Side-chain edits to a nanobody against riboflavin kinase

A proline in a loop of the target, riboflavin kinase from Clostridia, lay against aromatic side chains of the starting nanobody. Every binding verdict here came from a predicted interface, so structures and outcomes alike were computed, not measured.

Target: MKEQFSFTGRVIEGHHLGHTLGFPTANIVVTPGERVPSFGVYAAWVTLPDGSRHAAVTNLGVRPTVEEAGALWVESYLLDFSGDLYGQELTVTLCHFLRPEQRFPSVEALRQAIAKNADEARALLLGEKETPASEDP

Starting nanobody: EVQLVESGGGLVQAGGSLGLSCSASGLLLSFYTAGWYRQAPGKQREFVARITSGGSTNYADTVKGRFTISRDNAKNTVYLQMNSLKPEDTAVYYCSSFLPFMPPYWGQGTLVTVSS

Here is the predicted structure of the unmutated complex.
């Protein structure tokens, strides 16, 4: 079996950008283990405290904080989900690497990239994109 | 291209006040969390203050009650008002913007020196 990375942590405050732009995120900060996967954007499963599981687009990276040098920031946009997750403990399981972290010249470029990543995650985790009715020659 | 440019640093006497500005281009700071960090000689960069897109603020314990972070969305600028300055506030002050799904952006820093 391929090794899968999971991170567990409590959702922290500060998510207004995603809500304003249509991709609200649940953010956790975790201490890395002995192995750290490549930084970037993944198709992932997010497990809530009630045991329910949601497909997500998750970014793994580091952010400027002195409280925990080398801490991982795990930012998850849960697909087809609405609700306030602040203060809840989540488990994020990385499934498929989609792209490395990128800088974007504008908010619109960021939104388009996230939308593309959401489509990819749905196809990989839920099978939505691979339901052919017919095939081109 | 995203750029953050700090200004307002200088020399000030202990007990004095100084205002810092961080002007952004290439993004709208009103959508992002922005913050101030500082690095004194021989020390690690440390958190000073943060303002979220929703307007919530957080401060390091060492500056609470003396420093105020604020934002002017029309000017795409974040400010740090520093009052009751102490010699231990001497540092290079950096502006940072915390963008989801991206590495953080940093300015080049502005030096604040507080003489006793």
């Amino acid at each position: 079996m391929k090794e899968q990375f999971s991170f567990t942590g409590r959702v922290i405050e500060g998510h207004h950008l995603g809500h304003t732009l249509g991709f609200p995120t649940a953010n956790i900060v975790v201490t890395p283990g002995e192995r750290v996967p490549s930084f970037g954007v993944y198709a992932a499963w997010v497990t809530l405290p009630d045991g329910s599981r949601h497909a997500a687009v998750t970014n793994l990276g580091v952010r400027p904080t002195v409280e925990e040098a080398g801490a991982l920031w795990v930012e998850s946009y849960l697909l087809d989900f609405s609700g306030d997750l602040y203060g809840q403990e989540l488990t994020v399981t990385l499934c498929h690497f989609l792209r490395p972290e990128q800088r974007f010249p504008s908010v619109e470029a960021l939104r388009q990239a996230i939308a593309k990543n959401a489509d990819e995650a749905r196809a990989l985790l839920l099978g939505e994109k691979e339901t052919p009715a017919s095939e081109d020659p | 291209e995203v750029q953050l440019v700090e200004s307002g640093g200088g020399l000030v006497q202990a007990g004095g006040s100084l205002g810092l500005s961080c002007s952004a281009s290439g993004l709208l700071l009103s959508f992002y969390t922005a913050g101030w960090y500082r690095q004194a000689p021989g020390k690690q960069r440390e958190f000073v203050a943060r303002i979220t897109s929703g307007g919530s603020t957080n401060y390091a314990d060492t500056v609470k009650g003396r420093f105020t972070i604020s934002r002017d969305n029309a000017k795409n600028t974040v400010y740090l008002q520093m009052n009751s300055l102490k010699p231990e506030d001497t540092a290079v002050y950096y502006c940072s913007s915390f963008l989801p799904f991206m590495p953080p952006y940093w300015g080049q820093g502005t030096l604040v020196t507080v003489s006793s």

Numbering is sequential along each chain, without an antibody scheme. Residues belong to the binder unless marked as the target's. Each round edited the parent, the best design so far.

Round 1. G26Y (CDR1), S53Y (CDR2) and F101L (CDR3) were combined. G26 had no steady contact, S53 grazed target H16 and L17, and F101 sat among target V57, N59, E75 and I114. The variant was predicted to bind more weakly than the parent. No reliable pose emerged, leaving the cause unresolved.

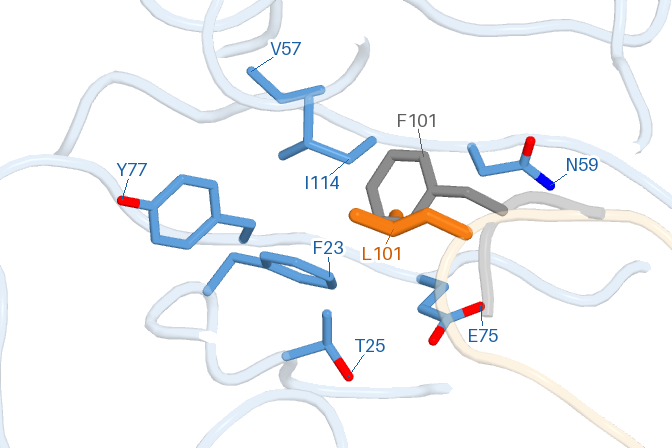
F101L near target N59, E75 and I114, with the old side chain gray, the new one orange and target residues blue. The close-ups each come from a single predicted structure, whose polar contacts are dashed; the discussion ignores those that don't recur across predictions.

Round 2. G26E charged a position without steady contacts, and S96A removed a CDR3 hydroxyl that brushed target P64. The pair was a predicted loss for binding. The model found no dependable placement, which such sparse original contacts did not explain.

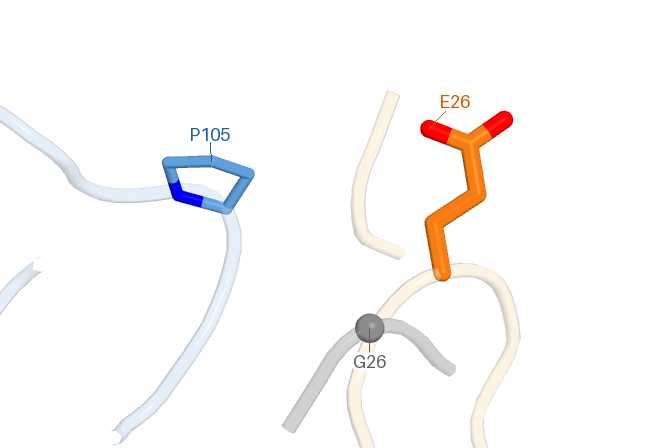
G26E with target P105.

Round 3. S53I, P100I and F101N altered a glancing CDR2 contact, a CDR3 proline against target L17, and the enclosed phenylalanine. Predicted affinity decreased. The pose was uncertain; polar asparagine may have suited the partly hydrophobic pocket poorly.

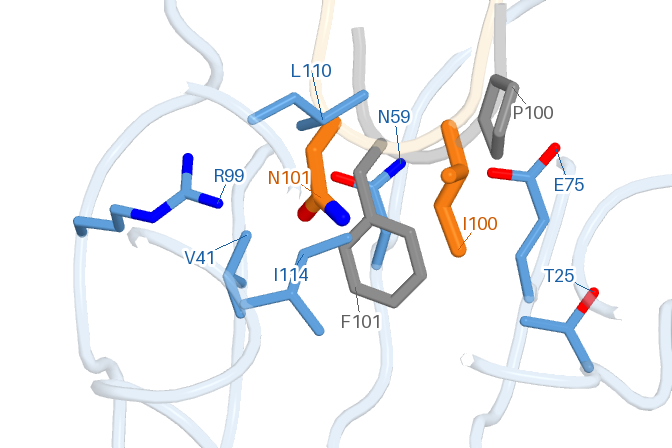
F101N and P100I near target N59, E75, L110 and I114.

Round 4. L99A and P103G shrank two CDR3 residues. L99 had skimmed target R63 and E75, while P103 rested on target E101 and R103. Binding was expected to be weaker than the parent's. No convincing complex formed, perhaps because the loop lost both bulk and stiffness.

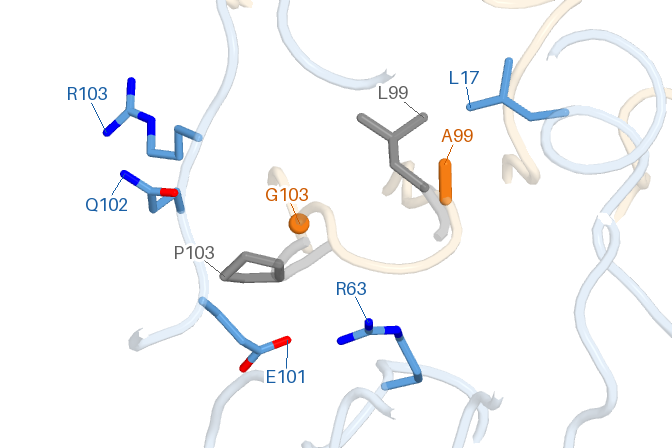
P103G and L99A near target L17, E101 and R103.

Round 5. M102L accompanied P103K. M102 had lain against target R103 and F104, with a backbone hydrogen bond to target R63, and P103 against target E101 and R103. The prediction counted this as a setback, and the starting design remained the parent. Without a trustworthy pose, neither edit could be singled out.

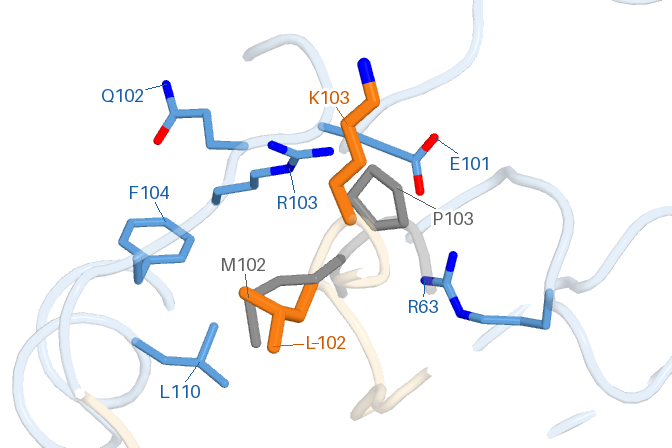
M102L and P103K near target R63, R103 and F104.

Round 6. Y32F removed a hydroxyl from a CDR1 ring touching target L17, and P103A replaced the proline beside target E101 and R103. Predicted affinity rose greatly, and this variant became the parent. F32 now met target P105 and S106, F31 reached target V107, and A103 formed a backbone-to-backbone hydrogen bond with target Q102. Unlike proline, alanine has an amide hydrogen to donate, a plausible advantage, although the edits were not separated.

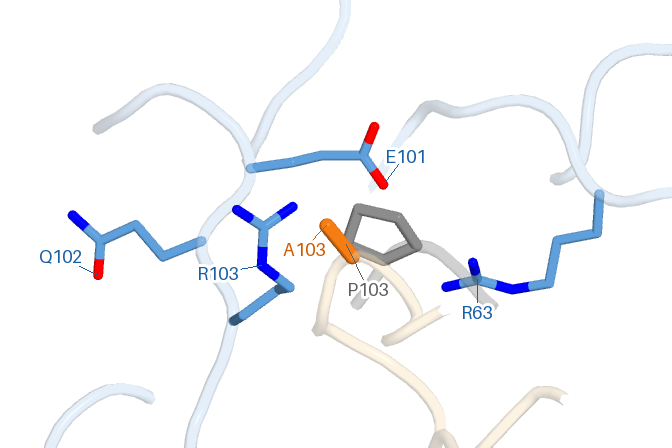
P103A beside target E101, Q102 and R103.

Round 7. F32Y, P104D and Y105V were introduced together. F32 had contacted target P105 and S106; in CDR3, P104 grazed target R63 and R103, and Y105 covered target R103 and F104. Far weaker binding was predicted. No pose was secure, and the loss of tyrosine's broad face was one possible cause.

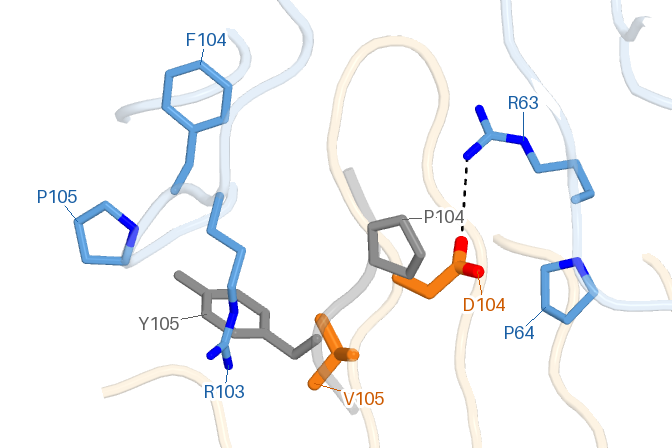
P104D and Y105V near target R63, R103 and F104.

Round 8. F31E alone replaced the CDR1 ring against target V107. It was a predicted gain for binding and was carried forward. E31 kept that contact, hydrogen-bonded to the backbone of target V107, and used its own backbone to bond with target T20. Target V107 lies at the start of a helix, where exposed amides probably welcomed a carboxylate.

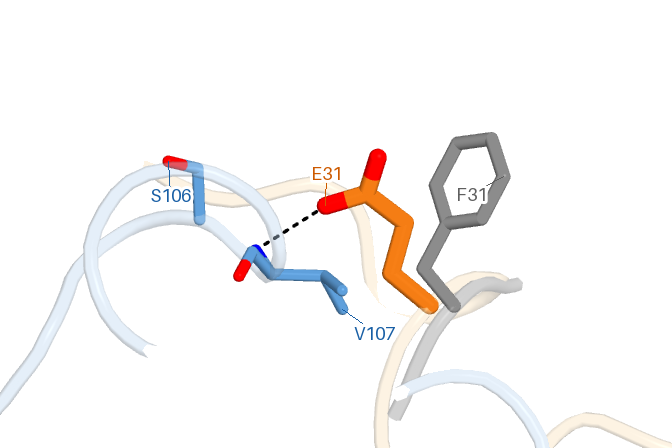
F31E beside target S106 and V107.

Round 9. L99F enlarged a leucine resting on target L110. Computed affinity fell sharply. The ring added contacts with target L17, T20, L21 and V107, but P100 left target L21 and F101 lost its backbone hydrogen bond to target R99. The extra bulk apparently displaced the neighboring loop residues.

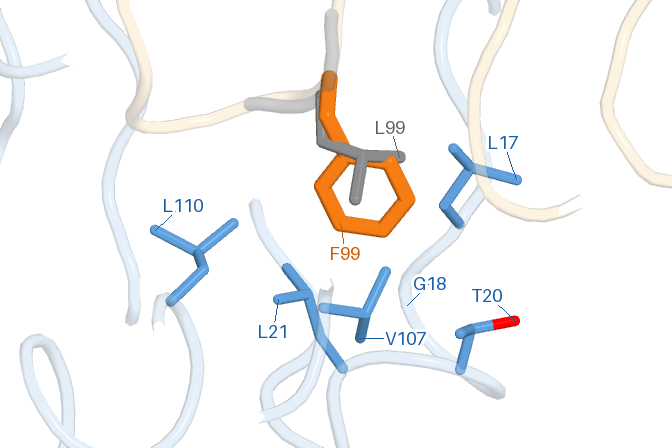
L99F among target L17, L21, V107 and L110.

Round 10. A103K and P104W enlarged adjacent residues. A103 had touched target E101 and bonded with target Q102, while P104 touched target P64 and bonded through its backbone to target R103. Binding was predicted to match the parent's, and neither edit was kept. Both hydrogen bonds survived and packing grew, but K103 approached the like-charged target R103 and M102 lost its bond to target R63, possibly cancelling any benefit.

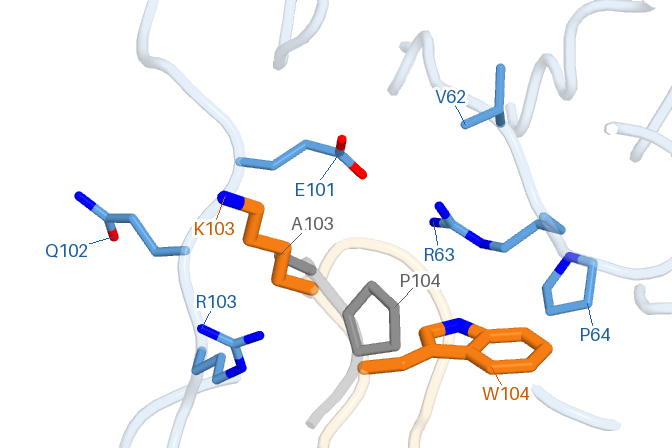
A103K and P104W near target R63, P64 and R103.

Round 11. F101L was paired with Y105P. F101 had occupied the pocket lined by target V57, N59, Y77 and I114, and Y105 had covered target R103 and F104. The pair was a heavy predicted loss. L101 touched fewer residues but retained its backbone bonds to target E75 and R99. P105 hardly reached target R103, and E31 left target V107, suggesting disruption beyond the pocket.

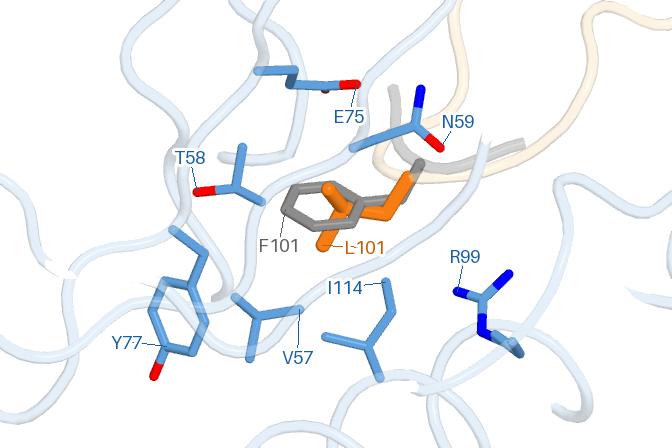
F101L among target N59, E75, R99 and I114.

Round 12. L28I changed a CDR1 residue without steady contacts, and A103L enlarged the alanine beside target E101 and Q102. Predicted affinity was maintained, and the parent stood. I28 remained unengaged, while L103 kept the backbone bond and added packing against target Q102 and R103. M102 lost its bond to target R63, perhaps offsetting this.

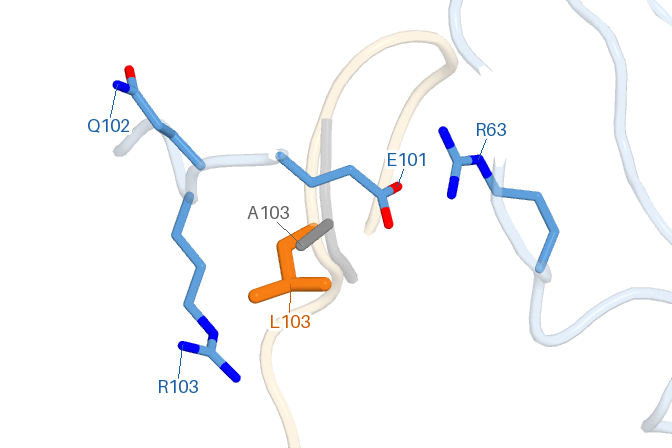
A103L beside target E101, Q102 and R103.

Round 13. E31M, F98M and Y105V replaced the glutamate at target V107, the CDR3 ring on target P64, and the tyrosine on target R103 and F104. Much weaker binding was expected. The pose shifted: M31 touched target T20, M98 met target L17, R63 and W73, and V105 only brushed target R103. F32 left target P105 and S106, suggesting that several supports had gone at once.

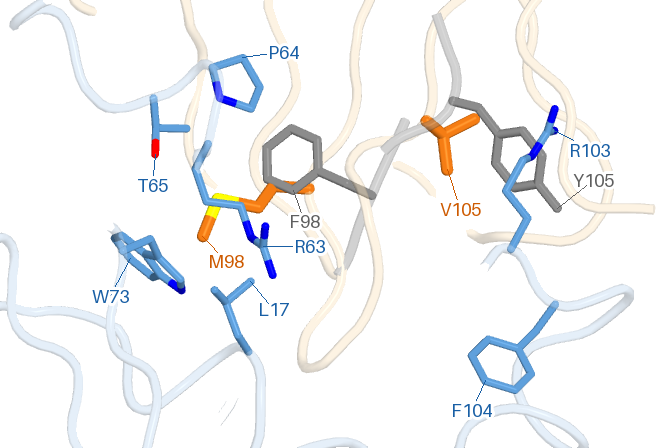
F98M and Y105V near target R63, P64, W73 and R103.

Round 14. E31F, F98G and A103P changed the residues contacting target V107, P64 and Q102, respectively. The modelled result was a major loss for binding. No credible pose remained. Phenylalanine could not make glutamate's side-chain bond, glycine offered no ring, and proline lacked an amide hydrogen; any of these might have contributed.

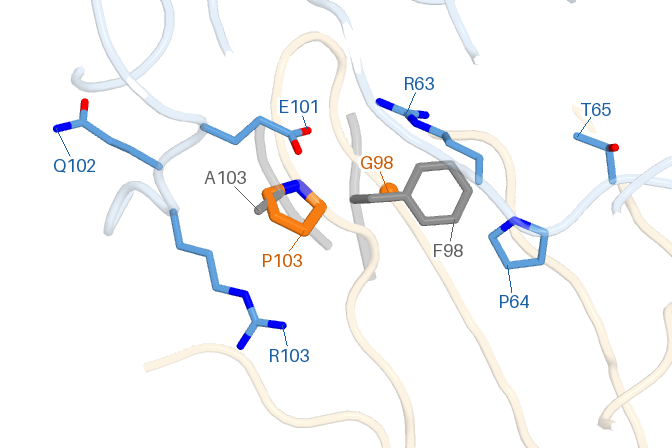
A103P and F98G near target P64, Q102 and R103.

Round 15. L28I, F101L and A103L were combined, at the unengaged CDR1 position, in the pocket, and beside target Q102. Predicted affinity increased, and all three were retained. L101 met target F23, T25, E75 and I114, keeping its backbone bond to target E75, while L99 gained target L21 and V107. Since the other two edits were neutral in round 12, F101L appeared decisive in this background, perhaps by letting the loop settle differently. Its earlier losses may therefore have reflected the accompanying edits.

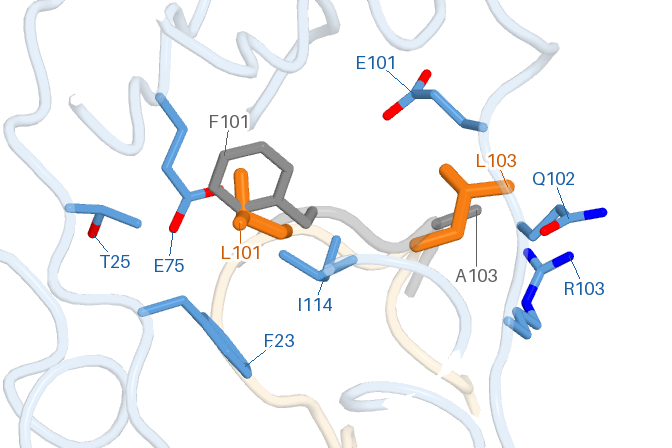
F101L and A103L near target F23, T25, Q102 and I114.

The round 15 design was the best overall, with a confidently modelled interface and far stronger predicted binding than the start. It carried L28I, F31E, Y32F, F101L and P103L.

Final nanobody: EVQLVESGGGLVQAGGSLGLSCSASGLILSEFTAGWYRQAPGKQREFVARITSGGSTNYADTVKGRFTISRDNAKNTVYLQMNSLKPEDTAVYYCSSFLPLMLPYWGQGTLVTVSS

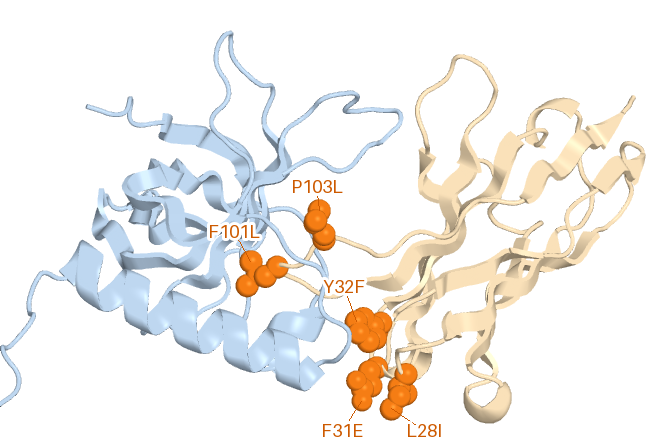
The final complex, with the target pale blue, the binder pale orange and side chains differing from the start as orange spheres.

The predictions favored an interface carried by CDR3: leucine at 99 against target L17, L21, V107 and L110, a hydrophobic residue at 101 near target I114, and backbone hydrogen bonds from 101–104 to target E75, R63, Q102 and R103. Position 103 accepted several side chains that left its backbone amide free. In CDR1, they favored phenylalanine at 32 on target P105 and glutamate at 31 beside target V107, although the final model showed only packing for that glutamate. They argued against phenylalanine at 99 and, less certainly because other edits coincided, against proline at 103, asparagine at 101, and giving up the aromatic rings at 98 and 105.